A lone tryptophan, set where a loop gave way to a strand, was the landmark of this site on a DUF4258 domain-containing protein from Thermoprotei. The surrounding strands and helices mixed aromatic, aliphatic and charged side chains.

The target sequence was: MNNFSGEKSFWKIRVSKHAVHRMKERRISLEDIYDTINDPYMYFYDSWNDLYLAVNIRGYAVVYAFHGNIVEIVTVLGKREFEALLSKYGKSRYKHL

The starting antibody Fv was: VH: QVQLVQSGAEVKKPGSSVKVSCKASGGSINDYVTSWVRQAPGQGLEWMGWIFASRRATNYAQKFQGRVIITADESSNTAYMELNSLKSEDTAVYYCAKQPVRYFKRFGILILDPLDIWGQGTMVTVSS VL: DIVLTQTPLSLPVSLGDQASISCRSSQSLYHEDVLELFHWYLQKPGQSPKLLIYKISKRYSGVPDRFSGSGSGTDFTLKISRVEAEDLGVYFCSQSIDYDSVTFGAGTKLELK

Here is the predicted structure of the unmutated complex.
């Protein structure tokens, strides 16, 4: 096992098989994912599923979870798809952070 | 383009230490990760560890943990690898290499590309 | 811990031959289309290793199009469509998932018959 020196560990990123499939469908690159989670336009918590959503200014939502020091990319939602979910379930499910 | 020039060959006795330098030109050592890889005579490549000087972060392969120290000096644009308690099986060519890096500071995510630019290598011979 | 097994360890060829080098990972790597996991290096006699193919199939700058890489899961292949004298040397497969580790295969020596 490799050991880091320094005060703070870096996070690891993992992309689920489902998220890879969704990224291909929507032609969303890894760079798009990294940029979105690093600098989201809006940021939500899905209280039903314990998931986080980072939304970029173009409306894509990157859905992710934390596992120890891992950020797992669970899925990607297109603009219309995310807006529909937000409209349907609103503040009872999605908490603006 | 970055170029990496390493210090010259060394002959060492068992139990001593060696410190190999890797001077960069054509770019700042703060803009990428410097990895160290060794190759014993007639053998394959063995990753030893890396340094991301910009964040003062190091990572060492478990085999070398406790014996290797990787450092960087921004003012001279030079990375260093020091290997302590040398044994005859440490006889090898030691390479430094650049890994392009993307750092995403919100979560501290570090993404490393493969080793794209290599130094010329430094032969270190450990013998009685 | 991931082990990369290269086959063959020695590959004798005549100039102009097609050559194929295999690398198998002991574990399924993360998805290759999204995660930048698998690479090939060439070390010519008396030289440092040089990056040849990265992200499974992308040729590094200056690499001729006679080199191609492919694979997924645990099985990866490097092909040379017509071997030239400048292609002789030792080929290493390599894997890196993120900042955690770098692993190399044992190498395949491409040499003249």
């Amino acid at each position: 096992m490799n050991n880091f020196s320094g005060e703070k560990s870096f996070w690891k990123i993992r992309v689920s098989k489902h998220a890879v499939h969704r990224m291909k469908e929507r032609r969303i690159s890894l760079e798009d994912i990294y940029d979105t989670i690093n600098d989201p336009y809006m940021y939500f918590y899905d209280s039903w599923n314990d998931l986080y959503l980072a939304v970029n200014i173009r409306g894509y939502a990157v859905v992710y979870a934390f596992h120890g020091n891992i950020v797992e990319i669970v899925t990607v939602l297109g603009k219309r798809e995310f807006e529909a979910l937000l409209s349907k379930y609103g503040k009872s499910r999605y908490k603006h952070l | 383009q970055v170029q990496l020039v390493q210090s010259g060959a060394e002959v060492k006795k068992p139990g001593s230490s060696v410190k190999v330098s890797c001077k960069a030109s054509g770019g700042s050592i703060n803009d990428y990760v410097t990895s160290w890889v060794r190759q014993a005579p007639g053998q394959g490549l063995e990753w030893m560890g890396w340094i991301f000087a910009s964040r003062r972060a190091t990572n060492y392969a478990q085999k070398f943990q406790g014996r290797v120290i990787i450092t960087a000096d921004e003012s001279s644009n030079t990375a260093y690898m020091e290997l302590n308690s040398l044994k005859s099986e440490d006889t090898a060519v030691y390479y430094c290499a650049k890994q392009p890096v993307r750092y995403f500071k919100r979560f501290g995510i570090l993404i490393l590309d493969p080793l794209d630019i290599w130094g010329q290598g430094t032969m270190v011979t450990v013998s009685s | 811990d991931i082990v990369l097994t290269q086959t063959p360890l020695s590959l004798p060829v005549s100039l102009g031959d097609q050559a194929s080098i295999s690398c198998r990972s002991s574990q399924s790597l993360y998805h290759e289309d999204v995660l930048e996991l698998f690479h090939w290096y060439l070390q010519k006699p008396g030289q440092s290793p040089k990056l040849l193919i990265y992200k499974i199939s992308k040729r590094y700058s200056g690499v001729p199009d006679r080199f191609s890489g492919s694979g997924s899961g645990t099985d990866f292949t490097l092909k040379i469509s017509r071997v030239e004298a400048e292609d002789l040397g030792v080929y290493f497969c390599s894997q890196s998932i993120d900042y955690d580790s770098v692993t190399f295969g044992a190498g395949t020596k491409l040499e003249l018959k």

Nothing was tested at the bench, and all structures and effects on binding were a model's predictions. Each step altered the best design so far, called the reference. Residues are numbered sequentially along each chain; antibody positions are marked VH or VL, and unmarked ones belong to the target.

The first step was VH Arg106Gln in CDR-H3, whose contacts were unknown because the starting Fv could not be placed reliably. Computed binding went down. The variant's placement was uncertain too, leaving no structural explanation.

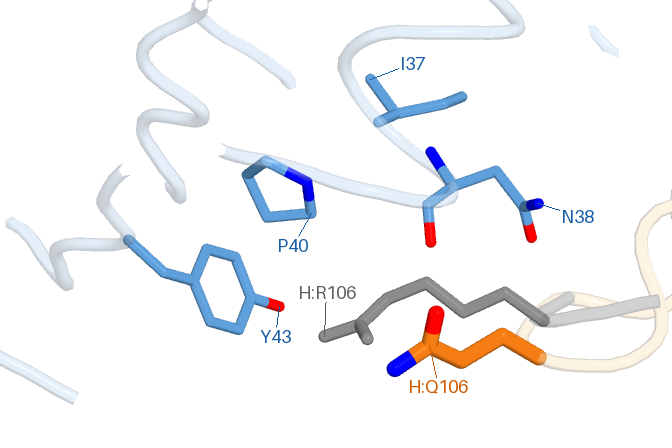
VH Arg106Gln, with the old side chain gray, the new one orange, and target Ile37, Asn38, Pro40 and Tyr43 blue. Throughout, dashed lines are the polar contacts of just the one model drawn; a bond that most other predictions lack is treated as absent in the text.

Step two made VL Asp33Gly in CDR-L1, again with no known contacts to lose. It was predicted to improve binding and gave a new reference, now with a defined pose. The glycine had no lasting partner, so it may have helped by removing an awkward charge or freeing the loop.

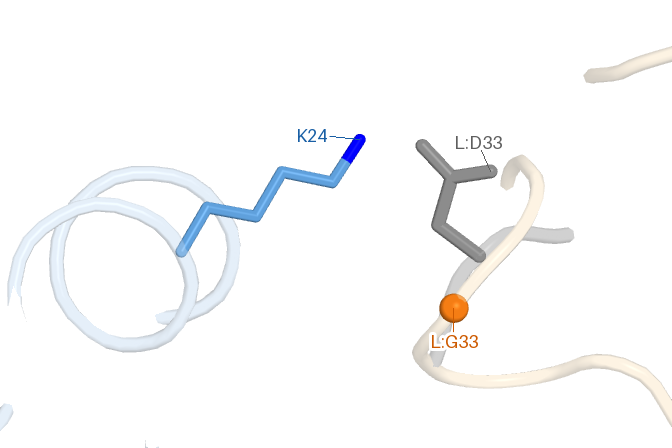
VL Asp33Gly, shown with target Lys24.

In step three, VH Gly108Asn replaced a residue hydrogen-bonded to Trp11, backbone to backbone. Computed binding went up, and the replacement was kept. Asparagine preserved that bond, added one to the Ser9 backbone and lay against Phe10, probably securing CDR-H3 along the strand.

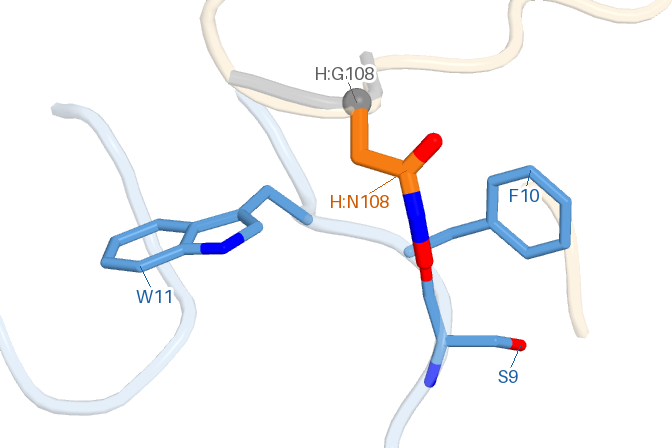
VH Gly108Asn beside target Ser9, Phe10 and Trp11.

Step four combined VH Asn108Gln/Ile109Val with VL Gly33Glu. The asparagine had engaged Ser9 through Trp11, the isoleucine had grazed Trp11, Ile13 and Ile37, and the glycine had no partner. This variant was expected to be a weaker binder. Valine met Trp11 and glutamate paired with Lys24, but glutamine lost Ser9 and Phe10. Its longer side chain may have overshot, although no replacement was tested alone.

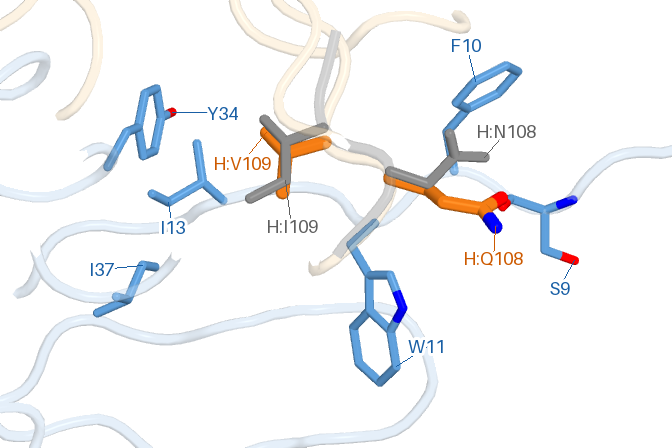
VH Asn108Gln/Ile109Val with target Ser9, Phe10, Trp11, Ile13 and Ile37.

Step five joined VH Arg106Trp to VL Gly33Asp/Asp98Glu. The arginine had touched Asn38 and Pro40, the glycine nothing steadily, and the aspartate Lys12 and, through a salt bridge, Arg14. Computed binding fell sharply. No dependable pose remained; the restored VL Asp33 was a plausible contributor, given step two.

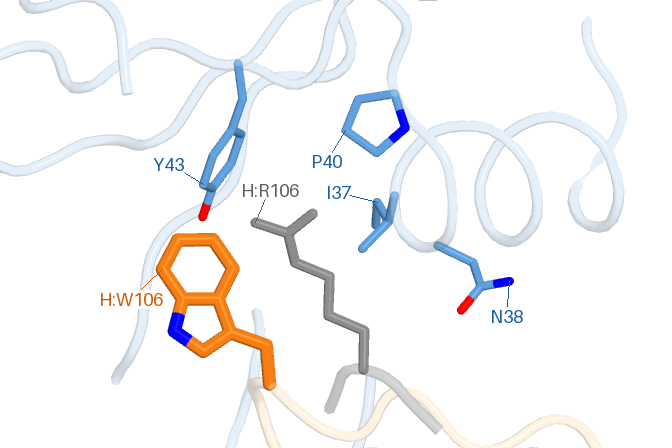
VH Arg106Trp near target Ile37, Asn38, Pro40 and Tyr43.

VH Ile111Leu, in step six, reshaped a side chain resting on Tyr34. It was predicted to be tolerated without benefit, and the reference stood. Leucine still met Tyr34, while a shifted pose brought gains and losses elsewhere that perhaps cancelled.

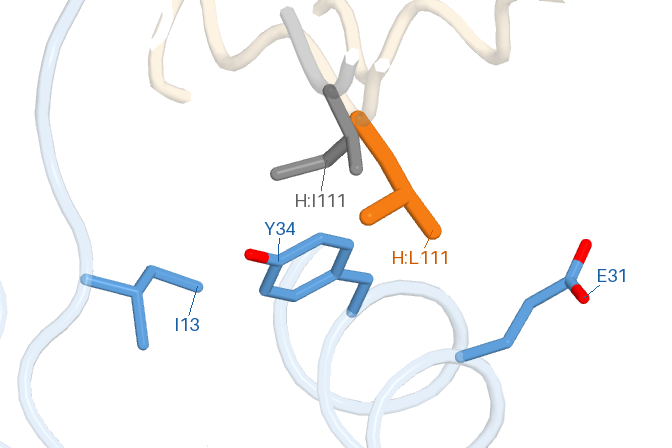
VH Ile111Leu among target Ile13, Glu31 and Tyr34.

Step seven, VH Phe107Leu, replaced a ring lying against Ile37, Tyr64 and Phe66. The change was predicted to be advantageous and was carried forward. Leucine held all three contacts and added Val71, suggesting that a smaller, branched group fitted this hydrophobic patch better.

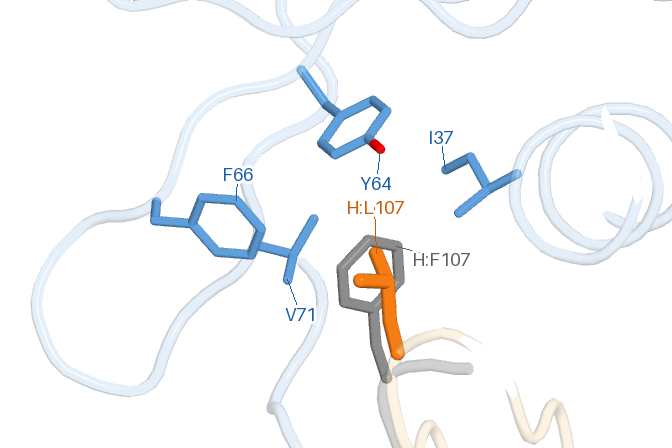
VH Phe107Leu with target Ile37, Tyr64, Phe66 and Val71.

Step eight revisited those four contacts with VH Leu107Met. Computed binding rose again, and methionine entered the reference. In a shifted pose it kept Ile37 and Phe66 and exchanged Tyr64 and Val71 for Asn38, while VH Arg106 gained a salt bridge to Asp39. The flexible side chain may have let the loop settle differently.

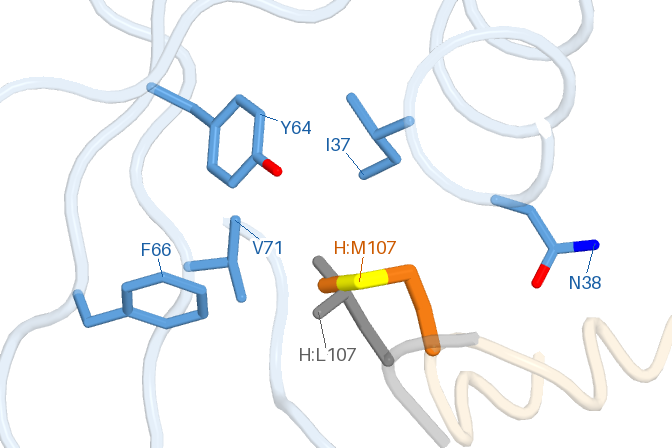
VH Leu107Met with target Ile37, Asn38, Tyr64, Phe66 and Val71.

In step nine, VL Asp98Tyr replaced the CDR-L3 carboxylate that touched Lys12 and paired with Arg14. Computed binding was essentially unchanged, so aspartate stayed. Tyrosine retained only the Lys12 contact, implying that the salt bridge was dispensable.

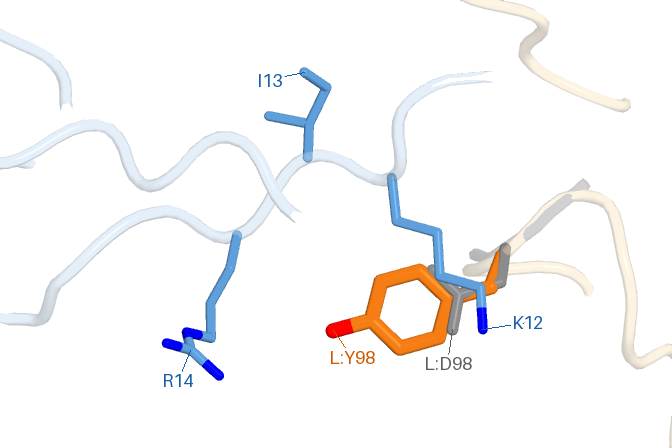
VL Asp98Tyr beside target Lys12, Ile13 and Arg14.

Step ten combined VH Thr58Ala/Phe104Leu with VL Tyr99Phe. The threonine had brushed Phe4, Glu7 and Lys8; the phenylalanine had covered Tyr34, Asp35 and Asn38; and the tyrosine had touched Phe10 and Lys12, hydrogen-bonding to the Phe10 backbone. Expected to be a stronger binder, this variant became the reference.

As the pose moved, alanine made a backbone hydrogen bond with Ser5, leucine traded Asp35 for Ile37, and VL Phe99 contacted Phe4, Phe10, Trp11 and Lys12. VH Trp50 also reached Phe4 and Phe10, and VH Met107 left Asn38 to regain Tyr64 and Val71. Better burial of the target's aromatic rings was a likely reason, but no single replacement could be credited.

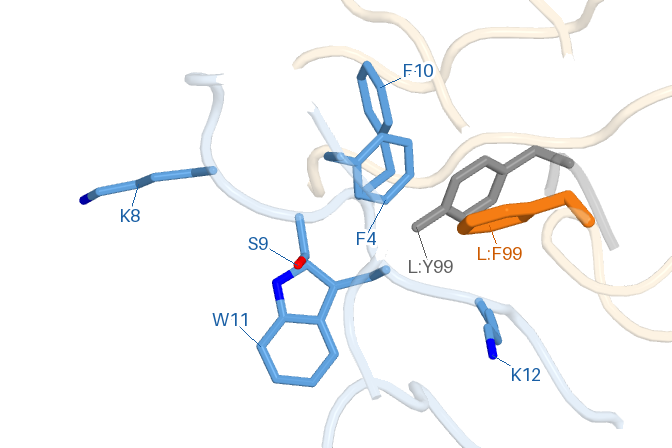
VL Tyr99Phe among target Phe4, Phe10, Trp11 and Lys12.

Step eleven made VH Arg102Lys, where arginine bridged Glu31 and Asp35 and leaned on Tyr34. The predicted effect was neutral, and arginine remained. Lysine kept Glu31 and Tyr34, so one salt bridge apparently sufficed.

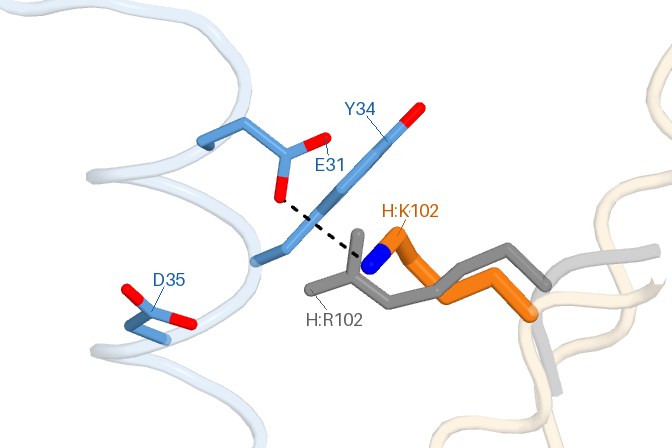
VH Arg102Lys facing target Glu31, Tyr34 and Asp35.

Step twelve brought together VH Leu104Ser/Met107Trp and VL Asp98Gln. The leucine had lain on Tyr34, Ile37 and Asn38, the methionine occupied the hydrophobic patch, and the aspartate by then paired with Lys12. The set was predicted to be severely damaging. The Fv could no longer be placed with confidence; lost packing from serine and crowding by tryptophan were possible, unseparated causes.

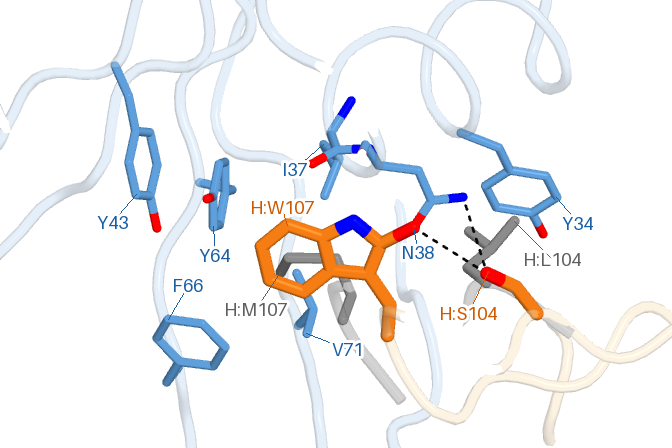
VH Leu104Ser/Met107Trp with target Tyr34, Ile37, Asn38, Tyr64, Phe66 and Val71.

In step thirteen, VH Ala57Lys lengthened a CDR-H2 residue touching Glu7 and Phe10. Computed binding held about level, and the reference was retained. Lysine paired with Glu7, hydrogen-bonded to the Lys8 backbone and touched Phe4 and Phe10. These gains were probably offset as VH Ala58 lost Ser5, and VH Trp50 and VL Phe99 lost Phe4.

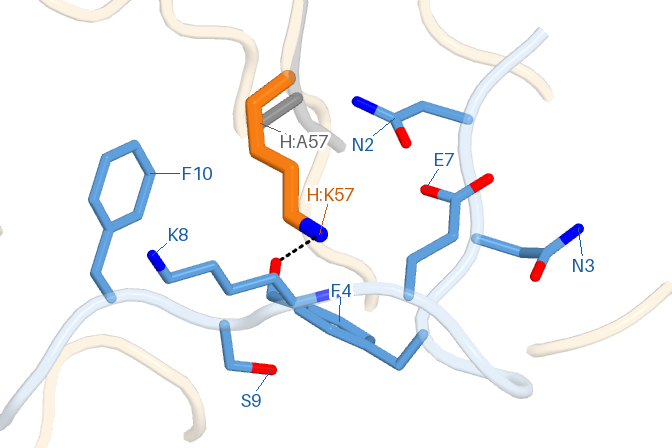
VH Ala57Lys near target Phe4, Glu7, Lys8 and Phe10.

Step fourteen paired VH Asn59Asp/Arg106Leu with VL Glu32Gln. The asparagine had rested on Phe4, and the glutamate had formed a salt bridge with Lys24. The arginine had hydrogen-bonded to the Ile37 backbone while lying along Asn38, Pro40 and Tyr43. Together the replacements were predicted to impair binding. Aspartate only skimmed Met1 and Asn2, leucine lost Ile37 and Tyr43, and glutamine found no stable partner; any of these losses could have mattered.

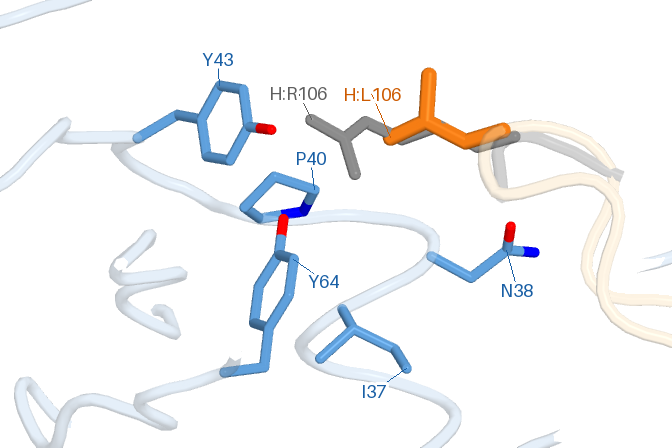
VH Arg106Leu with target Ile37, Asn38, Pro40 and Tyr43.

Step fifteen, VH Ile111Tyr, replaced a side chain then touching both Ile13 and Tyr34. Computed binding dropped steeply. Tyrosine kept only Tyr34, and VH Met107 lost Ile37 and Val71. Since leucine had been tolerated here, the larger, more polar ring probably disturbed the seating of the loop.

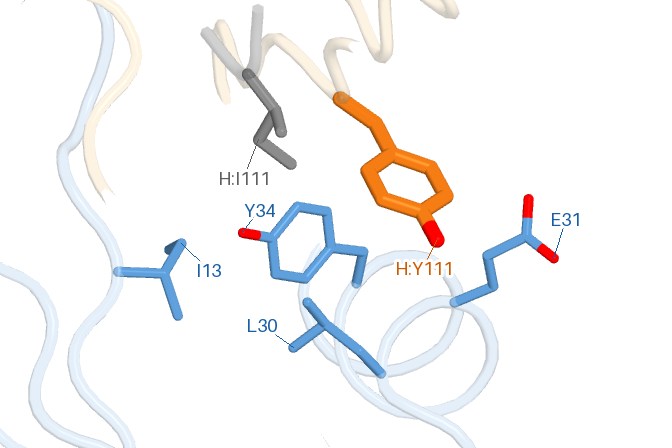
VH Ile111Tyr among target Ile13, Leu30, Glu31 and Tyr34.

The best design was therefore the reference from step ten, carrying VH Thr58Ala/Phe104Leu/Phe107Met/Gly108Asn and VL Asp33Gly/Tyr99Phe. It had a confidently modelled interface and was expected to be a far stronger binder than the start.

Its sequence was: VH: QVQLVQSGAEVKKPGSSVKVSCKASGGSINDYVTSWVRQAPGQGLEWMGWIFASRRAANYAQKFQGRVIITADESSNTAYMELNSLKSEDTAVYYCAKQPVRYLKRMNILILDPLDIWGQGTMVTVSS VL: DIVLTQTPLSLPVSLGDQASISCRSSQSLYHEGVLELFHWYLQKPGQSPKLLIYKISKRYSGVPDRFSGSGSGTDFTLKISRVEAEDLGVYFCSQSIDFDSVTFGAGTKLELK

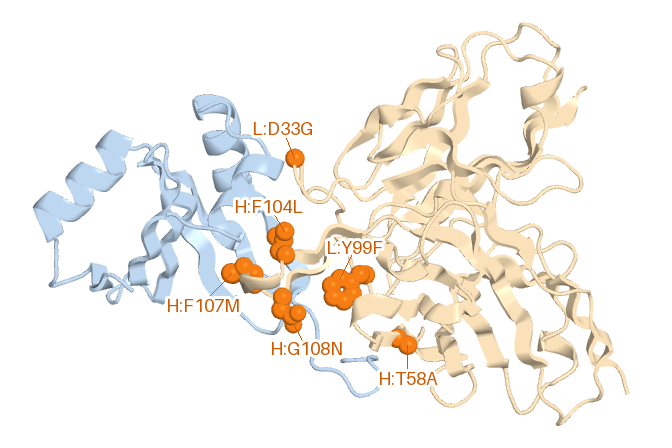
The final complex, with the target pale blue, the Fv pale orange, and side chains that differ from the start as orange spheres.

Overall, the predictions favored an interface carried by CDR-H3. The backbones of VH Asn108 and VH Leu110 paired with Trp11, and a short amide at VH 108 reached Ser9. Aliphatic side chains suited the hydrophobic surface: methionine ahead of leucine and phenylalanine at VH 107, isoleucine or leucine at VH 111, and, with less certainty, leucine at VH 104. Aromatic rings at VH 50 and VL 99 covered Phe4 and Phe10. Either arginine or lysine served at VH 102 opposite Glu31, while arginine at VH 106 and glycine at VL 33 were never bettered.

The predictions argued against tyrosine at VH 111 and aspartate at VL 33 and, from combined replacements only, against tryptophan at VH 107, serine at VH 104 and glutamine at VH 108. Adding or removing a peripheral salt bridge through a single replacement changed computed binding little, so close fit appeared to matter more than extra charge pairs.